# Mutations in a nanobody against a DinB family protein

The nanobody covers a mostly helical surface of its target, a DinB family protein from Chloroflexota. One part of this surface lies near the start of the chain and the other much later, and together they present a mix of hydrophobic, polar and charged side chains. Nothing here is measured: structures and binding effects alike are computational predictions.

Target sequence: MRKSQFLVRLANAREDWEHALNYVGSIRLGIGGVSGHWSARDVLAHILSREQYIADRLHEIAQGESLPPCQTQEELETYYTDFGYPDYESPLLTEADANEWAVRKLKHTPFMELIELELRVYDSIYESVKTLSEEQLNENNLFKRIARYTAEHYRHHATDIRKRFNLPVIR

Starting nanobody (VHH): EVQLVESGGGLVQAGGSLRLSCVASGITSSTNAMAWYRQPPGNERDWVATISGALILYADSVKGRFTVSRDNAKNTLYLQMNSLEPEDTATYYCWDINNIIWGQGTLVTVSS

Structure prediction before any mutation:
């Protein structure tokens, strides 16, 4: 895949998410049922935790470092203590634990603090893609891993919001 | 490094309007988020509005009265303030995702 094509795909998915979040604003943030029992606030926390995960992995790759996925429960617990989020690529992590953890951790973070942090993390991911070489981005399915934690989540949860509030698709 | 310069503040009567500007100089990107904050006299800094790509958010206290916009060609953020109230009296600050240092701000005084 070419870097420019990926950045267009990423930006388009991001725009979709941003339009949905505009509608939510502060008024609808706590309304449940957007994704299962989750509110849009819970979804934002879920996205942010995974964005932070991939942002940090991209910084490691830029420095020539790579950590293998956690293979034991003890490693997974240590990883969480060290980074403040679970190793989302560990085969030991259940989807249920991964999903609920971020929502609980960020439960009391004020909305604008959450938004400001998420905007910084997204910018970090975007700039990392610009800085890394196309060769690096094509190694070890890196484009696909980035998309999994960003563009795919943005599109999926923008759709969740539109369905919950009966909004038209924006093209 | 990004530097932010706010301008356009002044003294205005209640019900009046002002347009604030914030000129950003330095490195910008397509993900570059910007915001307005304000600090009323003797109080903490409060969020006013955020703009990033398609995202445009307002504090409830200013919604419908204030409009944030930007001119990417000039790296300039605007805040159009209409129907001003004495409670809007504050020093207004620009925020940019690439900058960690607050500028001097621009003072808005709304008299009754």

Numbering runs sequentially along each chain, with no antibody scheme. In the starting model, CDR1 lies against target L119, Y122, D123 and Y126. CDR2 spans the two parts of the surface, from target E18 and N22 to F111, I115 and L119, while CDR3 sits by target L119, R120 and D123. In the framework, binder Y37 and D60 hydrogen-bond to target E116 and S26, and binder W47 rests on target M112.

Each candidate carries one nanobody mutation and is compared with the parent, the best design up to that point.

## I56R

With I56R in CDR2, predicted affinity rises. Isoleucine and arginine both hydrogen-bond to target N22 through the backbone, and neighbouring binder L55 stops packing against N22. The contacts do not explain the gain, though a side chain with a polar end may suit a position that does no packing on the target. This candidate becomes the parent.

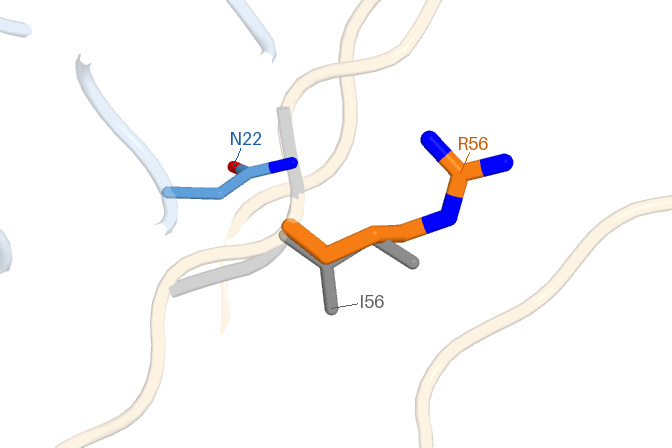
I56R beside target N22, with the old side chain in gray, the new one in orange and target residues in blue. In every panel, a dashed line is a polar contact in that particular model; only those that persist from model to model count as bonds in the text.

## L55D

L55D is predicted to bind far worse. In the parent, this CDR2 leucine packs against target E18 and L21. The candidate has no reliable pose, so its contacts are unknown. Aspartate probably offers too little hydrophobic surface, and it would bring a negative charge close to the target's glutamate.

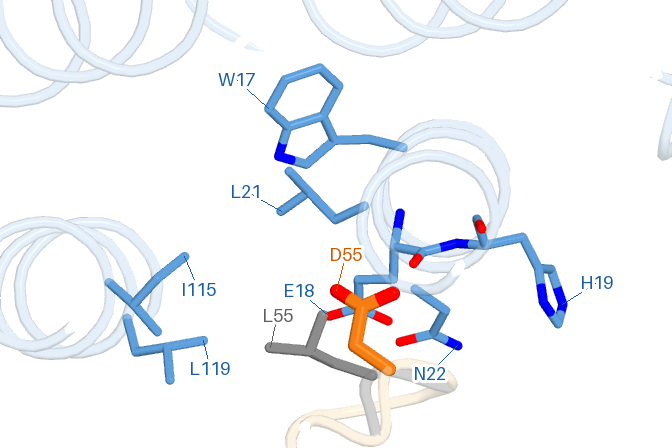
L55D overlaid on the parent's pose, with target residues including E18, L21 and L119.

## T31P

The CDR1 mutation T31P ranks lower. Threonine packs against target Y122, D123 and Y126, and hydrogen-bonds to D123 through both side chain and backbone. Proline keeps the tyrosine contacts but, having neither a hydroxyl nor a backbone NH, loses D123. Binder S30 also gives up its packing on target Y126 and a hydrogen bond to E127. Packing on the rings alone appears insufficient.

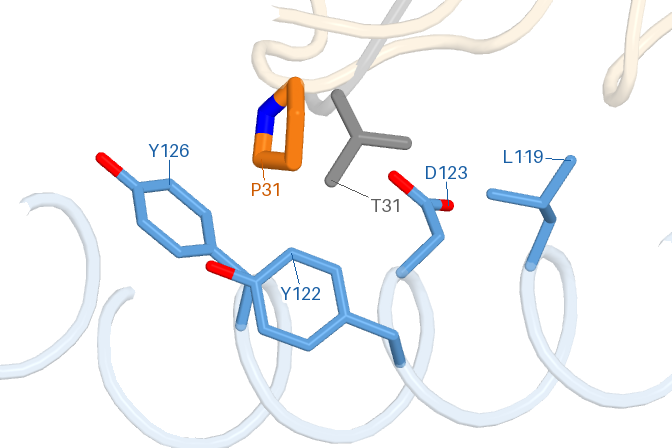
T31P with target L119, Y122, D123 and Y126.

## L57D

Predicted affinity falls steeply with L57D. The parent's leucine, in CDR2, lies against target F111 and I115, whereas the aspartate variant cannot be placed on the target with confidence. A carboxylate is costly to strip of water, and these hydrophobic side chains would likely offer it nothing in return.

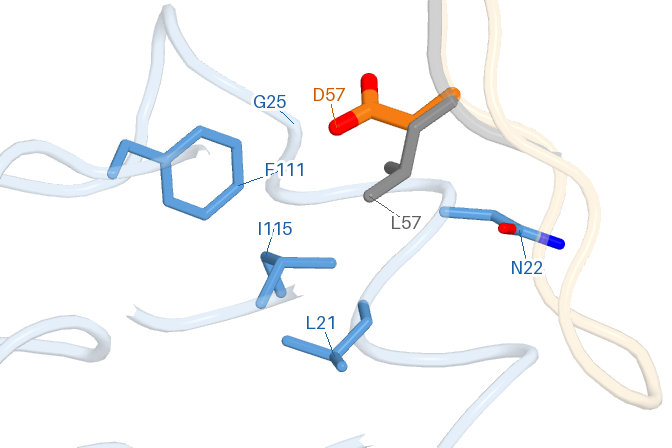
L57D superimposed on the parent's pose, with target residues including L21, F111 and I115.

## T31G

T31G is predicted to bind worse. Glycine retains the backbone hydrogen bond to target D123, but the side-chain bond goes, as does the packing on target Y122, D123 and Y126. Taken with the proline result, this suggests that threonine serves both as a polar partner for the aspartate and as a compact surface against the tyrosines.

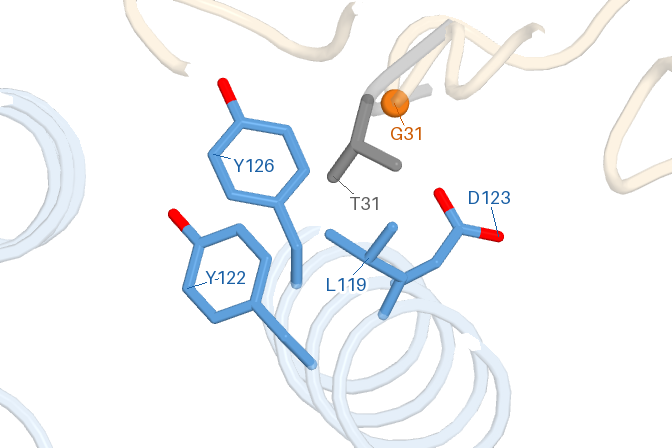
T31G alongside target L119, Y122, D123 and Y126.

## L57Y

The L57Y candidate ranks far below the parent. Tyrosine still touches target F111, adds packing on L21, N22 and G25, and hydrogen-bonds to the backbone of L21. It loses leucine's contact with target I115, however. The ring seems to settle toward the early part of the surface, where its new contacts do not make up for the original fit.

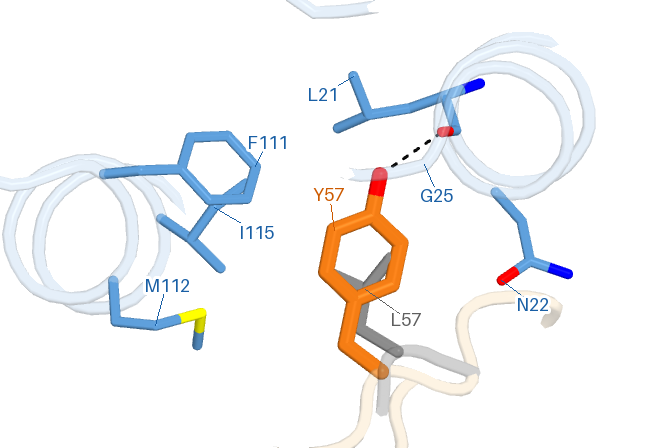
L57Y among target L21, N22, G25, F111, M112 and I115.

## L57W

L57W also ranks lower, though by less than the tyrosine. Tryptophan packs against target G25, S26 and F111 and hydrogen-bonds to the backbone of target L21. Again the contact with target I115 disappears, which suggests that a broad, flat ring cannot sit where the branched leucine does.

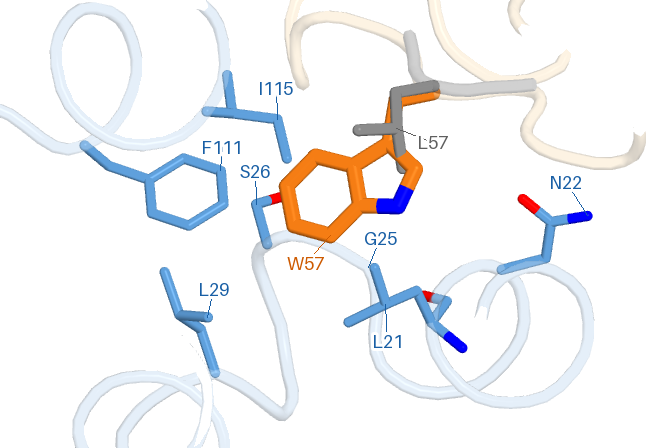
L57W with target residues including L21, G25, S26, F111 and I115.

## A33F

With A33F in CDR1, the nanobody is predicted to bind worse. Alanine touches target L119, and phenylalanine reaches both L119 and E116. Around it, binder Y37 loses its hydrogen bond to target E116, binder W95 shifts its packing from target E116 to R120, and binder L57 leaves target F111. The ring probably crowds a space better suited to a methyl group.

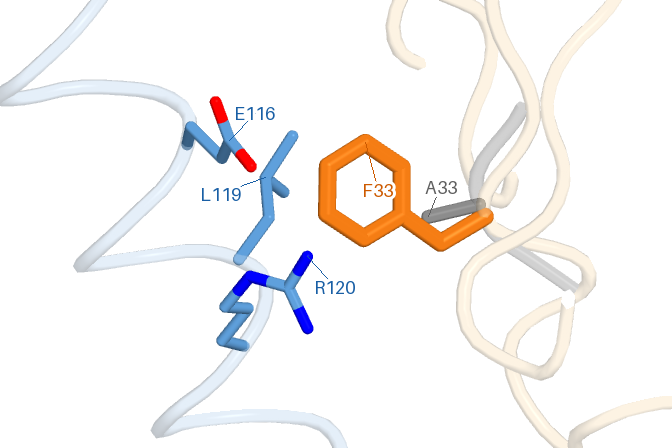
A33F next to target E116, L119 and R120.

## L55N

Predicted affinity drops sharply for L55N. Leucine's packing on target E18 and L21 gives way to a model with no dependable binding pose. Asparagine is neutral, so charge repulsion alone is unlikely to account for the earlier aspartate result. Both mutations put a polar group where hydrophobic contact seems to be needed.

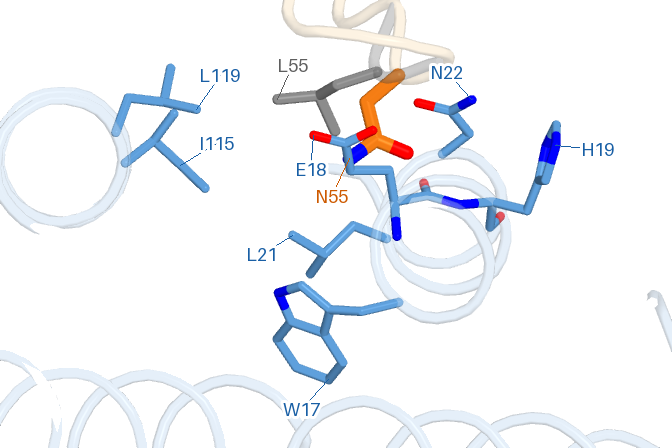
L55N placed on the parent's pose, with target residues including E18, L21 and L119.

## L57F

L57F ranks below the parent. Phenylalanine packs against target L21, G25, S26, L29 and F111, a wider footprint than leucine's, yet it misses target I115 as the other rings do. Since it is entirely nonpolar, hydrophobicity alone does not seem enough here. A compact aliphatic side chain that meets I115 fits the results best.

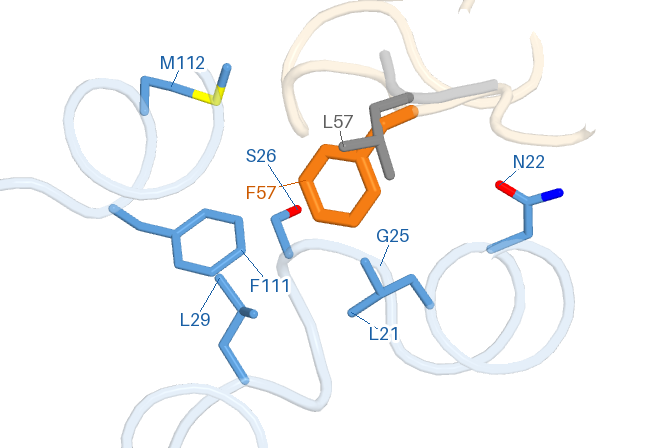
L57F with target residues including L21, G25, S26, L29 and F111.

## L55I

The L55I candidate is predicted to bind much worse. Isoleucine keeps the contact with target E18 but no longer packs on target L21. It matches leucine in size and hydrophobicity and differs in branching closer to the backbone. Position 55 therefore appears to need leucine's particular shape as well as its nonpolar character.

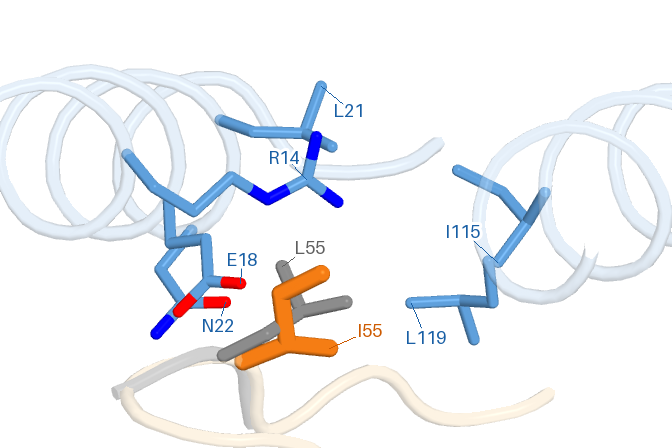
L55I among target R14, E18, L21, N22, I115 and L119.

## S52D

S52D ranks far lower. The small CDR2 serine rests against target L119, and with aspartate in its place no trustworthy pose emerges. A plausible reason is that the larger, charged group would be pressed against a leucine and near target E18, although size and charge cannot be separated from this candidate alone.

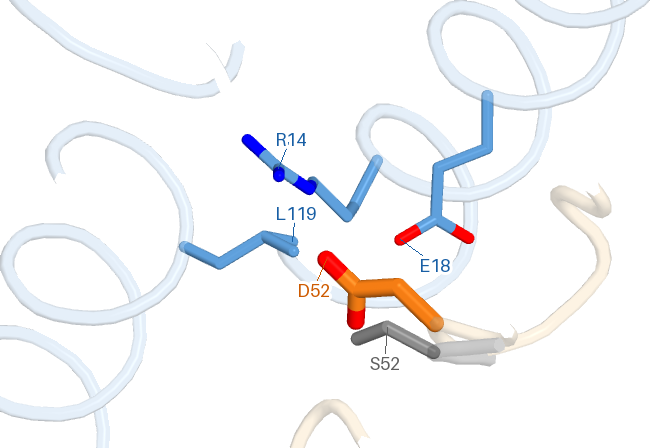
S52D overlaid on the parent's pose, with target R14, E18 and L119.

## I100R

I100R in CDR3 is predicted to bind better. Isoleucine has no consistent contact with the target, whereas arginine packs against target R120, despite bringing like charges together. Binder W95 exchanges its packing on target E116 for a hydrogen bond to it, and binder L57 loses contact with target F111.

Arginines can lie against one another, so the new packing and the W95 bond may outweigh the repulsion, but their separate contributions are unknown. The parent now carries I56R/I100R.

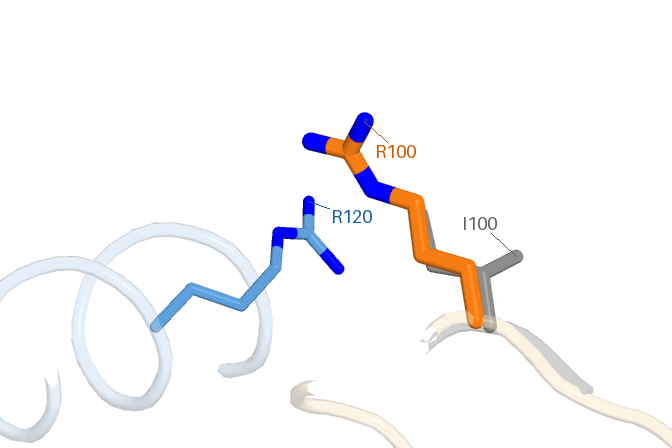
I100R beside target R120.

## R56Y

R56Y leaves predicted affinity about the same. Tyrosine makes the backbone hydrogen bond to target N22 just as arginine does, with no side-chain contact added. The earlier gain at position 56 thus seems not to require a positive charge, and may have more to do with replacing isoleucine. The parent keeps R56.

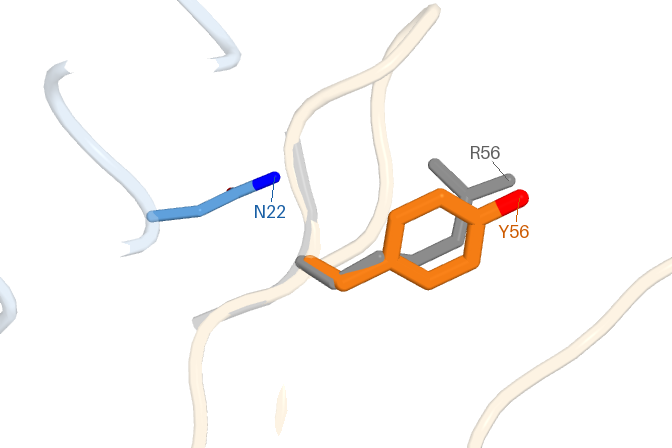
R56Y next to target N22.

## N98G

The CDR3 mutation N98G ranks level with the parent. Asparagine packs against target D123, while glycine only grazes target R120, and neighbouring binder I97 gains packing on R120. Either the asparagine contributes little or the new contact offsets its loss. The mutation is not carried forward.

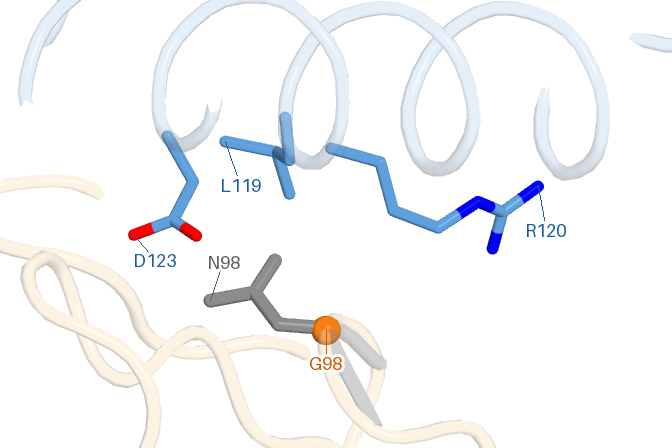
N98G with target L119, R120 and D123.

## A54L

With A54L in CDR2, predicted affinity hardly moves. Both residues hydrogen-bond through the backbone to target E18 and N22 and pack on target H19. Leucine also reaches target E15, to no evident benefit. This position appears to work mainly through its backbone, with room to spare for a larger side chain. Alanine stays.

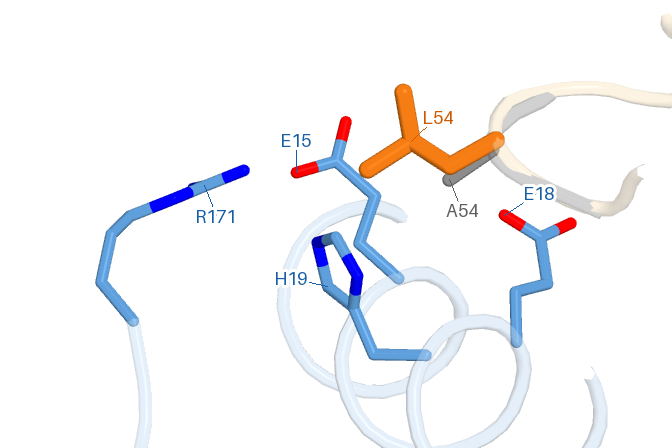
A54L near target E15, E18, H19 and R171.

## S30G

S30G is predicted to bind about as well as the parent. This CDR1 serine packs on target Y126 and E127, with side-chain hydrogen bonds to E127 and K130 and backbone bonds to D123 and E127. Glycine keeps only the backbone bond to E127. The lost contacts may be worth little because water competes for such polar groups at the edge of an interface. Serine is retained.

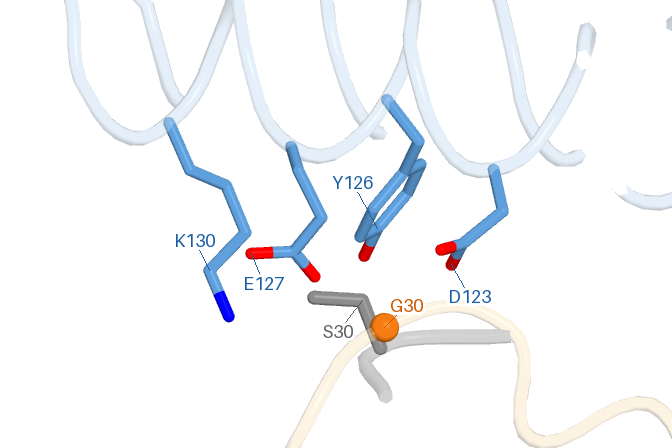
S30G with target D123, Y126, E127 and K130.

## I97F

Predicted affinity falls with I97F in CDR3. Like isoleucine, phenylalanine packs on target E116 and L119 and hydrogen-bonds through its backbone to target R120. The differences lie elsewhere: binder Y37 loses its bond to target E116, and binder S30 its backbone bond to target D123. Binder S29 gains a bond to D123, and binder L57 regains target F111. As with A33F, a ring near target E116 may unsettle the surrounding fit.

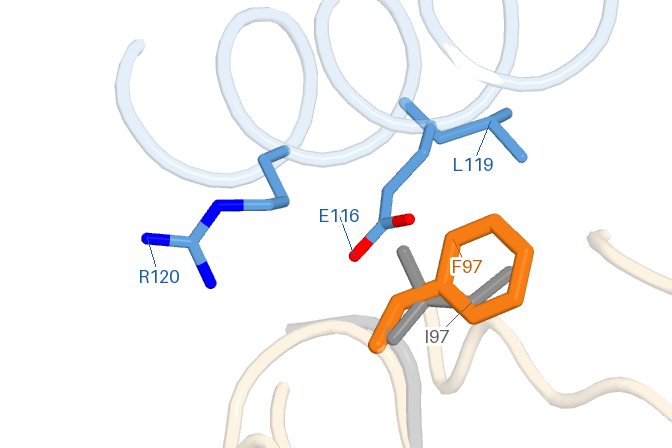
I97F against target E116, L119 and R120.

## The resulting design

The best design is I56R/I100R. It ranks far higher than the starting nanobody, and its interface is modelled with confidence.

Final sequence: EVQLVESGGGLVQAGGSLRLSCVASGITSSTNAMAWYRQPPGNERDWVATISGALRLYADSVKGRFTVSRDNAKNTLYLQMNSLEPEDTATYYCWDINNRIWGQGTLVTVSS

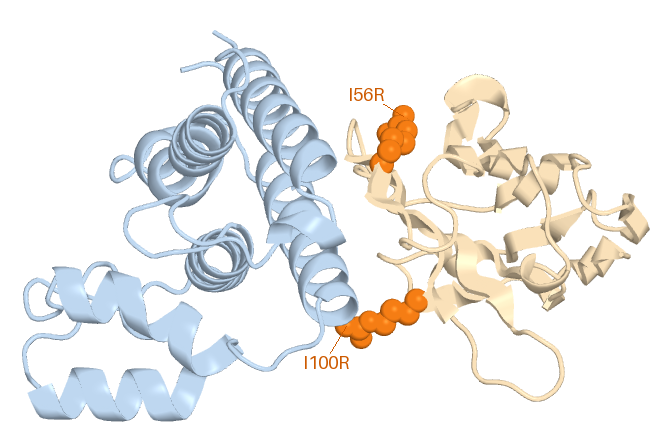
The whole final complex, with the target in pale blue, the nanobody in pale orange and the I56R and I100R side chains as orange spheres.

## What the target wants from a binder

The predictions favor a closely fitted hydrophobic centre. Binder L55 packs on target E18, L21 and L119 in the final model, and binder L57 on target I115. Leucine is preferred at both positions: polar residues and even isoleucine rank far lower at 55, and aspartate and aromatic rings rank lower at 57. Around target L119, the predictions favor small side chains at binder 33 and 52 and isoleucine over phenylalanine at 97.

They also favor threonine at binder 31, where it can hydrogen-bond to target D123 while packing against Y122 and Y126. The bond from binder Y37 to target E116 looks worth preserving, since it disappears with both A33F and I97F, though no candidate tests it directly.

Binder positions 30, 54, 56 and 98 are more tolerant. Arginine improves on isoleucine at 56, where tyrosine does about as well, and at 100, where it lies against target R120. The changes to avoid are negative charge at 52, 55 or 57 and added bulk in the centre, where touching more of the target does not raise predicted affinity.